The target is an EthD domain-containing protein.

Target sequence: MPLKLWISREEEAEIPNFKNHEEARKYFKERYGDAFQLSEPFKVDGEQVYSYMYIVDKEKFNEMQKYMEKHNTRLINAGDPETQGFMESYQSILIFEDGRLSITH

Starting nanobody, numbered sequentially along the chain: QVQLVESGGGLVQAGGSLRLSCAASGFRVGYNNMYWYRQAPGKEREWVAAILYSDSRTEYADSVKGRFTISRDNAKNTVYLQMNSLKPEDTAVYYCYVFRRRHYWGQGTQVTVSA

This is the structural model for those sequences.
């Protein structure tokens, strides 16, 4: 399957403001479909945050998932040559309860 | 600009303790998995510890489990490595690391453990 492009800073600048998490989630899901997946919700300093993955390299992402299952870990050791390309396979998108975004660039 | 600056290294006797700091800028440590690595002379860089952003779970290399503790202070945007019961084999340059579209490494801080 062909690689997808990461969301650029220019593309992010054109994303509308959202009033809450659900509105933002719908926008990304509508635009990116199955490539946009929830990783897990978490709290930072008492604030609820939703961590999403925008999968840009599905084959490498699947290899990463298999690696994590095999080693019973959620950590990718950057010093291990076996893991090359794993962390590049997706772009992190954080959505806050109030609809703010933090897209990793 | 993503920047990582380690500090707190030094010379310590075996059995002693040190606390390393990694001051981060250009991103929030609370939103990223953060790692410590080390490299001894003539050896490959090796993973030491990590702290996950999502649940603050910590993981450690077997060689340091029970002796080292990784932590973070989101208000100071800083990650720490508390190193206890130090051994001569812990002698290395210690590096802070984060992945954000690229691999970012600090410049490192030297830890030397004398017998």
């Amino acid at each position: 399957m062909p690689l997808k492009l990461w969301i650029s800073r220019e593309e992010e600048a054109e994303i509308p403001n959202f009033k809450n998490h659900e509105e933002a989630r719908k926008y990304f899901k509508e635009r990116y479909g199955d490539a946009f997946q929830l990783s897990e919700p978490f709290k930072v300093d008492g604030e609820q945050v939703y961590s999403y993955m925008y999968i840009v390299d599905k084959e490498k992402f699947n290899e990463m998932q298999k690696y994590m299952e095999k080693h019973n870990t959620r950590l990718i050791n950057a010093g291990d040559p076996e893991t090359q390309g794993f962390m590049e396979s997706y772009q992190s998108i954080l959505i806050f309860e109030d609809g703010r975004l933090s897209i990793t660039h | 600009q993503v920047q990582l600056v380690e500090s707190g290294g030094g010379l310590v006797q075996a059995g002693g303790s040190l606390r390393l700091s990694c001051a981060a800028s250009g991103f929030r440590v609370g939103y990223n998995n953060m790692y410590w690595y080390r490299q001894a002379p003539g050896k490959e860089r090796e993973w030491v510890a990590a702290i996950l952003y999502s649940d603050s779970r910590t993981e450690y290399a077997d060689s340091v489990k029970g002796r080292f503790t990784i932590s973070r202070d989101n208000a100071k945007n800083t990650v720490y490595l508390q190193m206890n019961s130090l051994k001569p084999e812990d002698t290395a340059v210690y590096y802070c690391y984060v992945f954000r579209r690229r691999h970012y490494w600090g410049q490192g801080t030297q830890v030397t453990v004398s017998a």

All structures and binding changes described here are a computational model's predictions, not experimental observations.

The first step mutates the binder's Tyr53 to Pro and Arg57 to Glu, both in CDR2, and binding to the target probably improves. Arg57 sat near the target's Arg74, positive against positive, whereas Glu57 forms a salt bridge with it, though it also lies near the target's negative Glu40. Pro53 keeps the tyrosine's contact with target Phe42 but gives up a hydrogen bond to Ser51, and the binder's Ser54 loses its contacts. Relief of charge repulsion plausibly outweighs these losses, although neither mutation is tested alone. This design becomes the baseline.

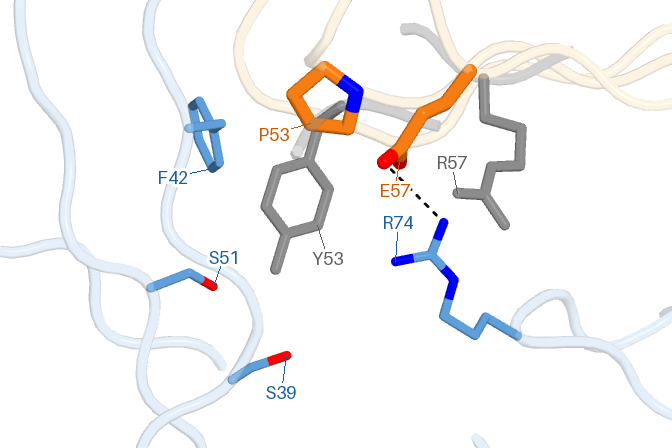
Tyr53 to Pro and Arg57 to Glu beside target Phe42, Ser51 and Arg74, with old side chains gray, new ones orange and target residues blue. Only one of the repeated predictions is pictured each time, with dashes for its possible hydrogen bonds; a bond that most other predictions lack is treated as absent in the text.

Next come Asn33 to Gln in CDR1 and Arg101 to Lys in CDR3. Compared with the baseline, this binder shows essentially no change in predicted affinity. Gln33, like the asparagine, only grazes the target near Leu75. Lys101 lies against the target's Trp6 and His105 as the arginine did, so one long, positive side chain seems able to replace the other. The baseline stays.

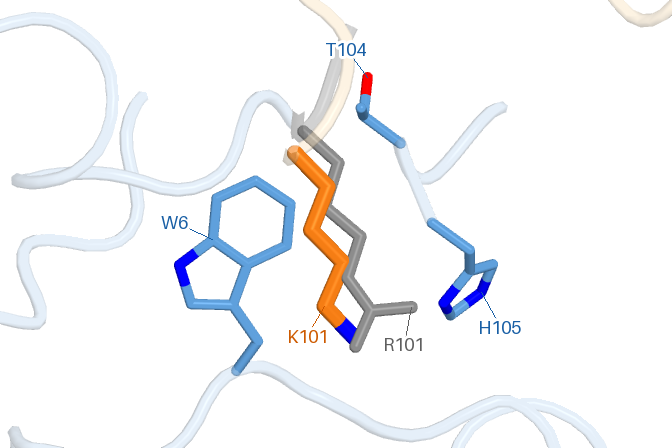
Arg101 to Lys with target Trp6, Thr104 and His105.

The modelled effect of Glu57 to Ser with Arg100 to Gln, in CDR3, is about neutral. Ser57 gives up the salt bridge to target Arg74, and the binder's Glu59 loses a hydrogen bond to target Thr73. Position 100 just brushes target Thr104 either way. The bridge thus looks dispensable, suggesting that removing Arg57 mattered more than adding a negative charge. Neither mutation is kept.

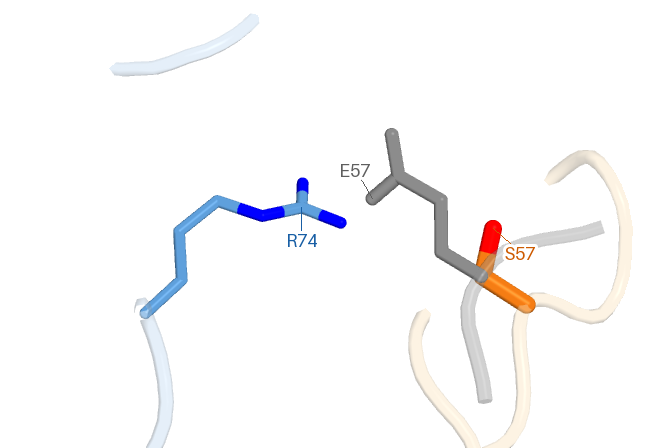
Glu57 to Ser with target Arg74.

For the variant combining Glu57 to His, Phe99 to Met and Arg100 to Gln, binding probably deteriorates sharply. His57 has no lasting contact, Gln100 rests on target Thr104, and Met99, in CDR3, touches the target's Met87 and Glu88 as the phenylalanine did. These contacts do not explain so large a drop. Since the previous step tolerated both Gln100 and loss of the salt bridge, one suspect is the exchange of a flat, rigid ring at 99 for a flexible chain. The variant is dropped.

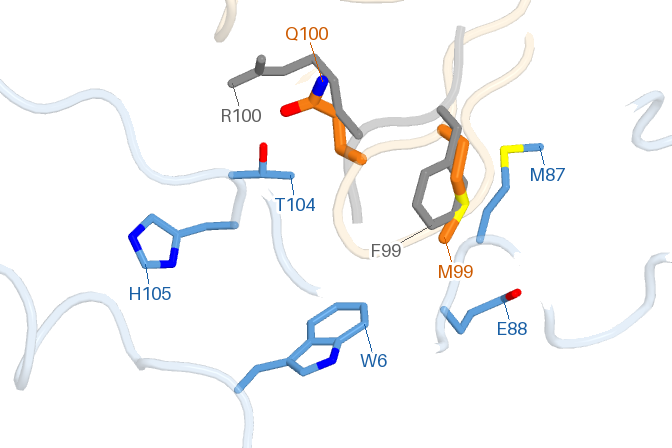
Phe99 to Met and Arg100 to Gln with target Trp6, Met87, Glu88 and Thr104.

With Tyr35 to Pro in CDR1 and Phe99 to Leu, the binder shows a large loss of predicted affinity relative to the baseline. Tyr35 lay against target Leu75, which proline does not reach, although the binder's Trp47 now touches it. Leu99 keeps target Met87 but loses Glu88. Both mutations remove aromatic surface, and proline may also distort the backbone, so either could be responsible. Both are discarded.

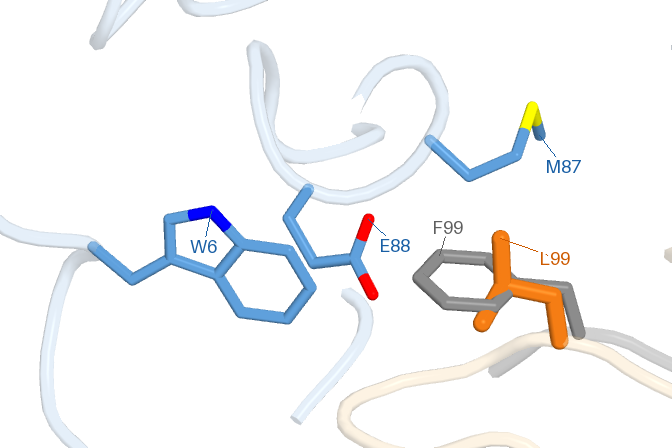
Phe99 to Leu with target Trp6, Met87 and Glu88.

The computed effect of Tyr31 to Leu in CDR1 and Ala50 to Met in CDR2 is positive. Tyr31 covered the target's Val44, Leu94 and Phe96, and leucine keeps all three while adding Phe42. A branched, nonpolar side chain appears to suit this hydrophobic patch on the target's strands. Met50 stays on target Leu75 with a longer side chain, and the binder's Trp47 joins it as Leu52 and Glu59 withdraw. The binder's Trp105 also gains a contact with target Ala78. The pair shares the credit and enters the baseline.

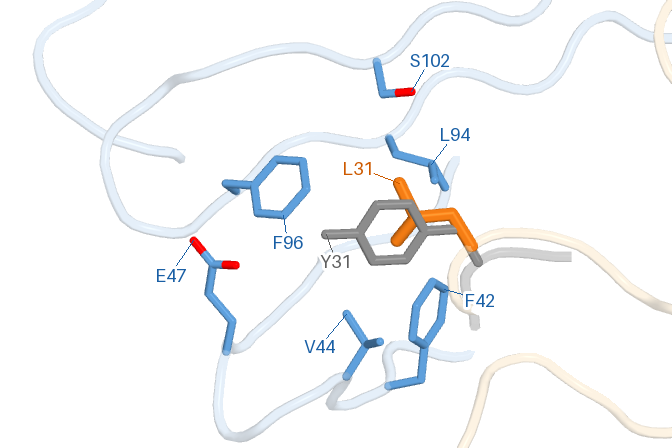
Tyr31 to Leu with target Phe42, Val44, Leu94 and Phe96.

When Phe99 to Leu is paired with Arg100 to Asn, predicted binding deteriorates greatly. The model cannot place this binder with confidence, so there are no new contacts to read. The old residues touched the target's Met87, Glu88 and Thr104. Position 100 has already accepted glutamine, which points toward the missing ring at 99 without clearing the asparagine. The baseline is unchanged.

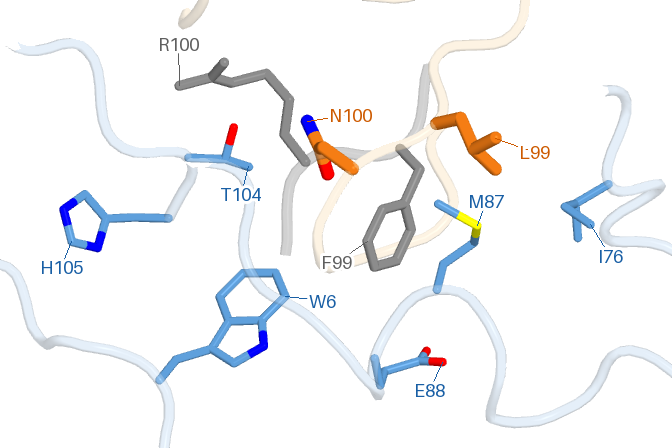
Phe99 to Leu and Arg100 to Asn with target Trp6, Met87, Glu88 and Thr104.

The binder carrying Pro53 to Leu, Asp55 to Gly and Arg101 to Leu shows about the same predicted affinity as the baseline. Leu53 takes over the contact with target Phe42, and position 55, in CDR2, remains marginal. Leu101 keeps the target's Trp6 and His105 and adds Thr104, so position 101 seems to need hydrocarbon surface more than charge. None of the three is carried forward.

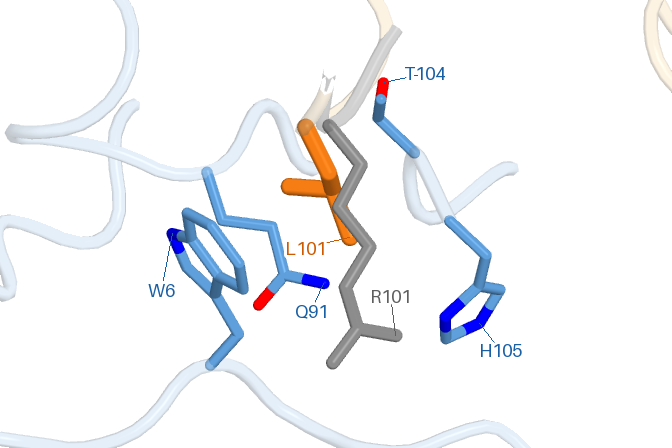
Arg101 to Leu with target Trp6, Thr104 and His105.

The effect of Leu31 to Tyr and Pro53 to Arg on modelled binding is strongly negative. Tyr31 reaches target Ser102 but loses Phe42, undoing the contact that leucine added. Arg53 stays on Phe42 and forms hydrogen bonds to the target's Ser51 and Ser92. Those bonds may not repay the cost of drawing a charged group out of water beside a hydrophobic patch. The baseline keeps Leu31 and Pro53.

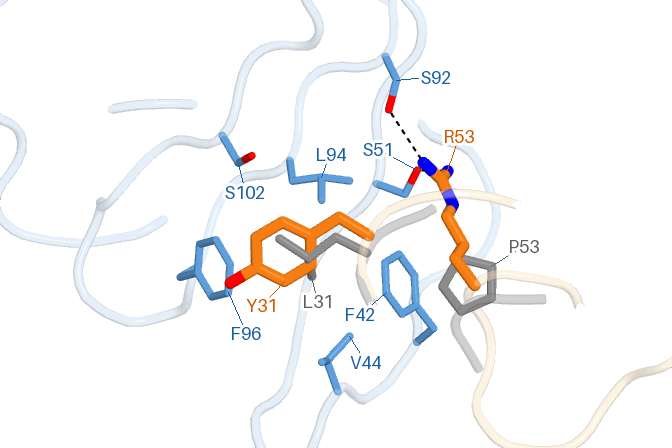
Leu31 to Tyr and Pro53 to Arg with target Phe42, Val44, Ser51, Ser92, Leu94 and Phe96.

For the variant with Leu31 to Arg and Phe99 to Leu, binding probably becomes much weaker. No reliable bound structure emerges. Arginine would bring a charge into the nonpolar patch around target Leu94 and Phe96, but Leu99 has already appeared in two large losses, so the arginine's share is unknown. Neither is retained.

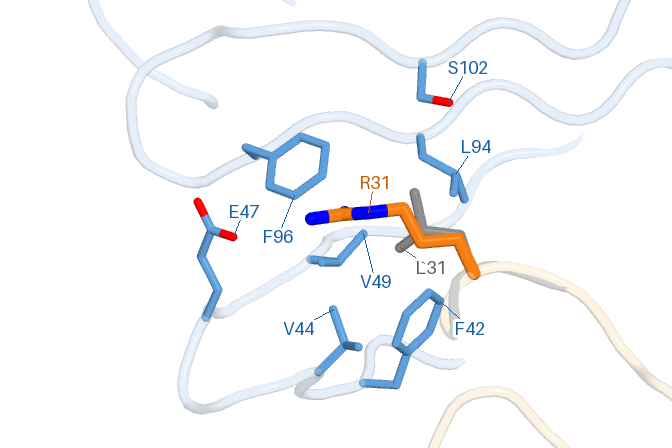
Leu31 to Arg, overlaid on the baseline's pose, with target Phe42, Val44, Leu94 and Phe96.

Mutating Pro53 to Tyr and Glu57 to Arg restores two starting residues, and the binder loses predicted affinity against the baseline. Tyr53 regains its hydrogen bond to target Ser51, and the binder's Ser54 regains its bond to target Glu40. However, Arg57 again faces the like charge of target Arg74, and the binder's Leu31 slips off target Phe96. As in the first step, these hydrogen bonds seem worth less than what they come at the expense of. The baseline holds.

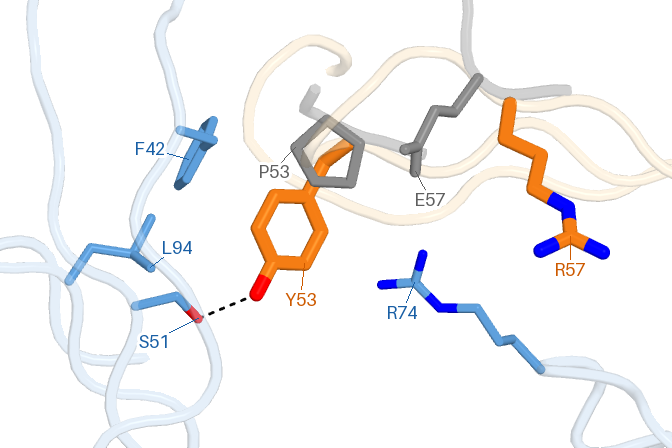
Pro53 to Tyr and Glu57 to Arg with target Phe42, Ser51 and Arg74.

The predicted effect of Pro53 to Tyr with His103 to Asp, in CDR3, is severely negative. His103 formed a hydrogen bond with target Glu88, and aspartate would set one negative charge against another. The binder's placement is now uncertain, whereas Tyr53 allowed a defined complex in the previous step, so Asp103 is the likelier cause. This pair is set aside.

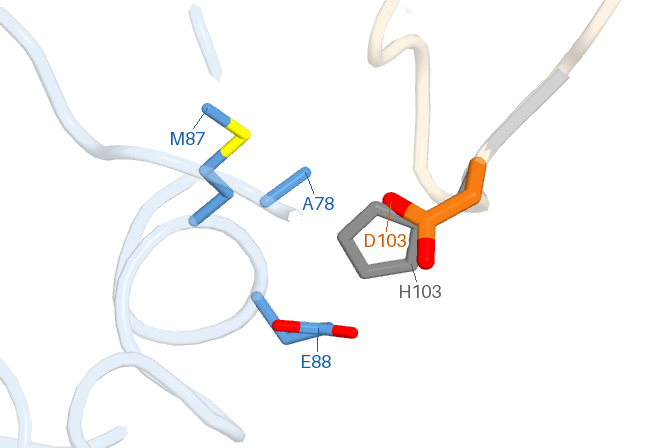
His103 to Asp, overlaid on the baseline's pose, with target Ala78, Met87 and Glu88.

With Leu31 to Ser and Arg101 to Met, binding probably deteriorates a great deal. Again the model finds no convincing arrangement. Position 101 has tolerated lysine and leucine, making methionine an unlikely culprit. Serine, small and polar, would leave much of the target's Phe42, Val44, Leu94 and Phe96 uncovered. The baseline remains.

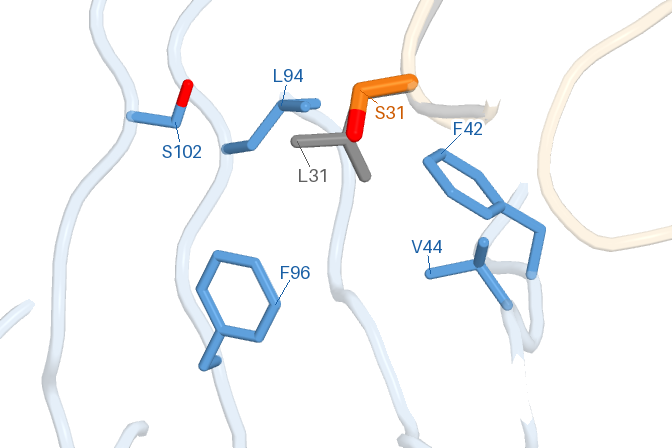
Leu31 to Ser, overlaid on the baseline's pose, with target Phe42, Val44, Leu94 and Phe96.

The binder carrying Leu52 to Asn in CDR2 and Tyr97 to Asp in CDR3 shows far lower computed affinity than the baseline. Leu52 only skimmed target Arg74, but Tyr97 lay against the target's Ala78 and Met87, and neither replacement holds a contact. The binder's His103 takes up those two residues and loses its bond to target Glu88, while the contacts of binder Glu57 and Trp105 also disappear. Removing the ring at 97 plausibly unsettles this whole region. Both mutations are dropped.

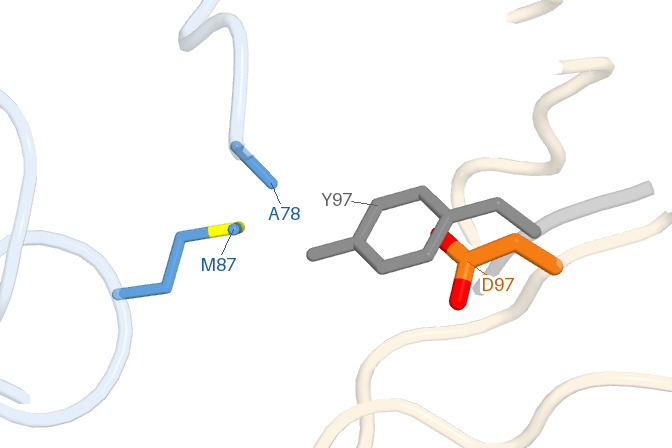
Tyr97 to Asp with target Ala78 and Met87.

The modelled effect of Leu52 to Phe, Asp55 to Tyr and Phe99 to Asn is strongly negative. No dependable complex is predicted. The two new CDR2 rings replace residues that hardly met the target and might crowd it, while polar Asn99 removes the ring from target Met87 and Glu88. The causes cannot be separated, but every variant lacking Phe99 has fared much worse. The baseline stands.

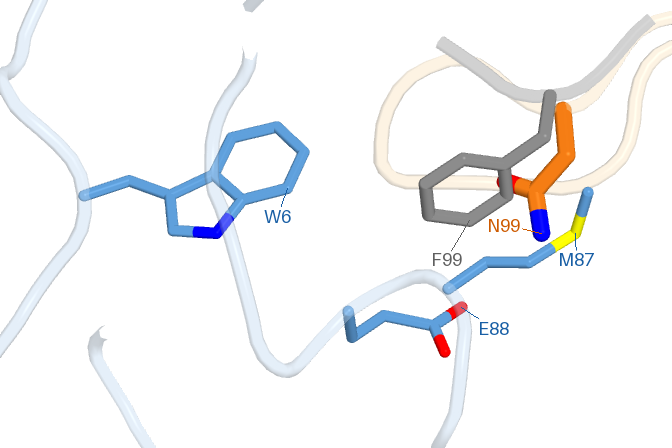
Phe99 to Asn, overlaid on the baseline's pose, with target Trp6, Met87 and Glu88.

For the variant with Gly30 to Pro in CDR1, Ser54 to Val in CDR2 and Arg102 to Tyr in CDR3, binding probably improves. Gly30 and Ser54 made only glancing contacts. Pro30 now rests on target Val44 and may stiffen its loop, while Val54 settles against target Glu40 and Phe42. Position 102 has no stable contact before or after. The binder's Met50 also gains target Arg74, and its Phe99 gains target Trp6. Added nonpolar surface around the hydrophobic patch is a reasonable explanation, though no mutation is isolated. All three join the baseline.

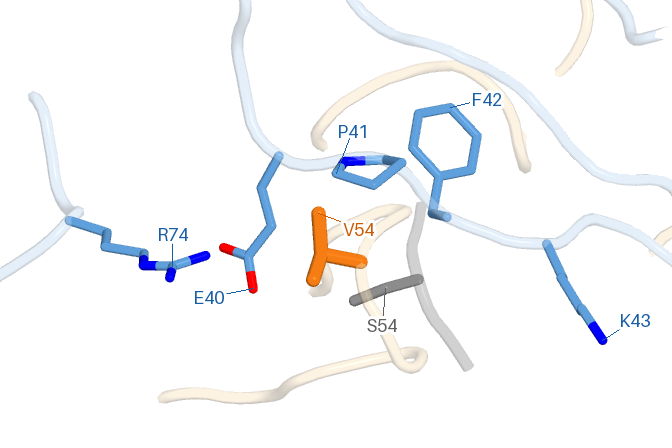
Ser54 to Val with target Glu40, Phe42, Lys43 and Arg74.

With Pro30 to Gly and Val54 to Phe, the binder shows a loss of predicted affinity relative to the baseline. Gly30 has only a faint contact with target Val44. Phe54 keeps the target's Glu40 and Phe42 and reaches Arg74, but the binder's Tyr37 loses its hydrogen bond to target Asn77. A looser CDR1, a shift caused by the bulky ring, or both could account for the loss. Pro30 and Val54 stay.

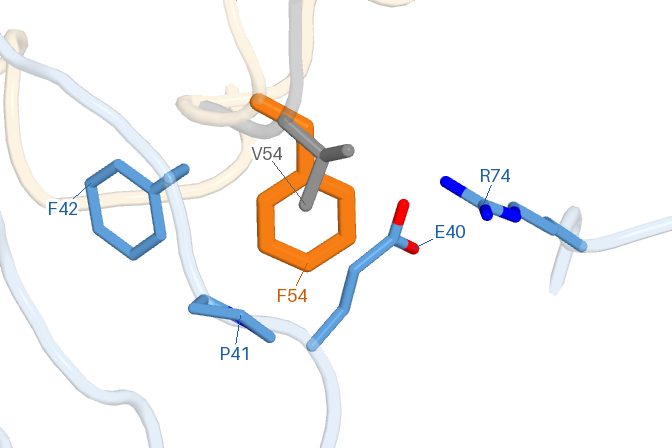
Val54 to Phe with target Glu40, Phe42 and Arg74.

The best design overall therefore carries Gly30 to Pro, Tyr31 to Leu, Ala50 to Met, Tyr53 to Pro, Ser54 to Val, Arg57 to Glu and Arg102 to Tyr. It is predicted to bind far better than the starting nanobody, with a confidently modelled interface.

Final sequence: QVQLVESGGGLVQAGGSLRLSCAASGFRVPLNNMYWYRQAPGKEREWVAMILPVDSETEYADSVKGRFTISRDNAKNTVYLQMNSLKPEDTAVYYCYVFRRYHYWGQGTQVTVSA

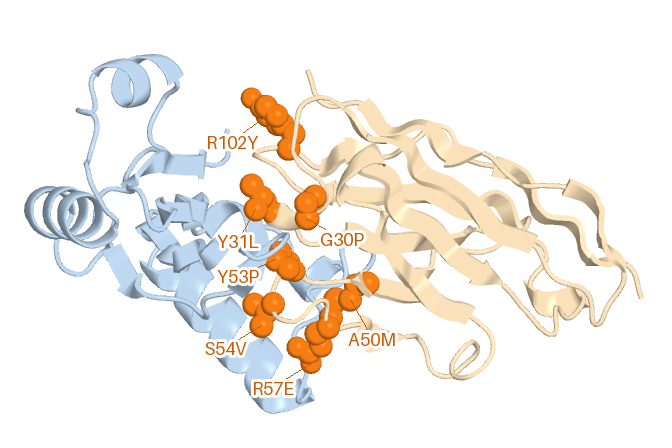
The final complex, with the target pale blue, the binder pale orange and the side chains that differ from the start shown as orange spheres.

Against this target, the predictions favor compact nonpolar side chains over the patch formed by its Phe42, Val44, Leu94 and Phe96. The binder's Leu31 spans that patch, flanked by Pro30, Val54 and Pro53, for which leucine also appears acceptable. Variants with serine or arginine at 31, or arginine at 53, fare poorly. Around the target's Ala78, Met87 and Glu88, the predictions favor the binder's aromatic Tyr97 and Phe99, with His103 as a hydrogen-bond partner for Glu88.

The target's Leu75 is covered by the binder's Tyr35, Trp47 and Met50. The binder's framework residues Tyr37 and Asn74, never mutated here, form hydrogen bonds to the target's Asn77 and Asp45, respectively. Near target Arg74, binder position 57 does well with glutamate or serine, while positions 100 and 101 tolerate losing their charge. What the predictions argue against is placing like charges beside target Arg74 or Glu88, removing the rings at binder positions 97 and 99, and trading close nonpolar contact for extra hydrogen bonds.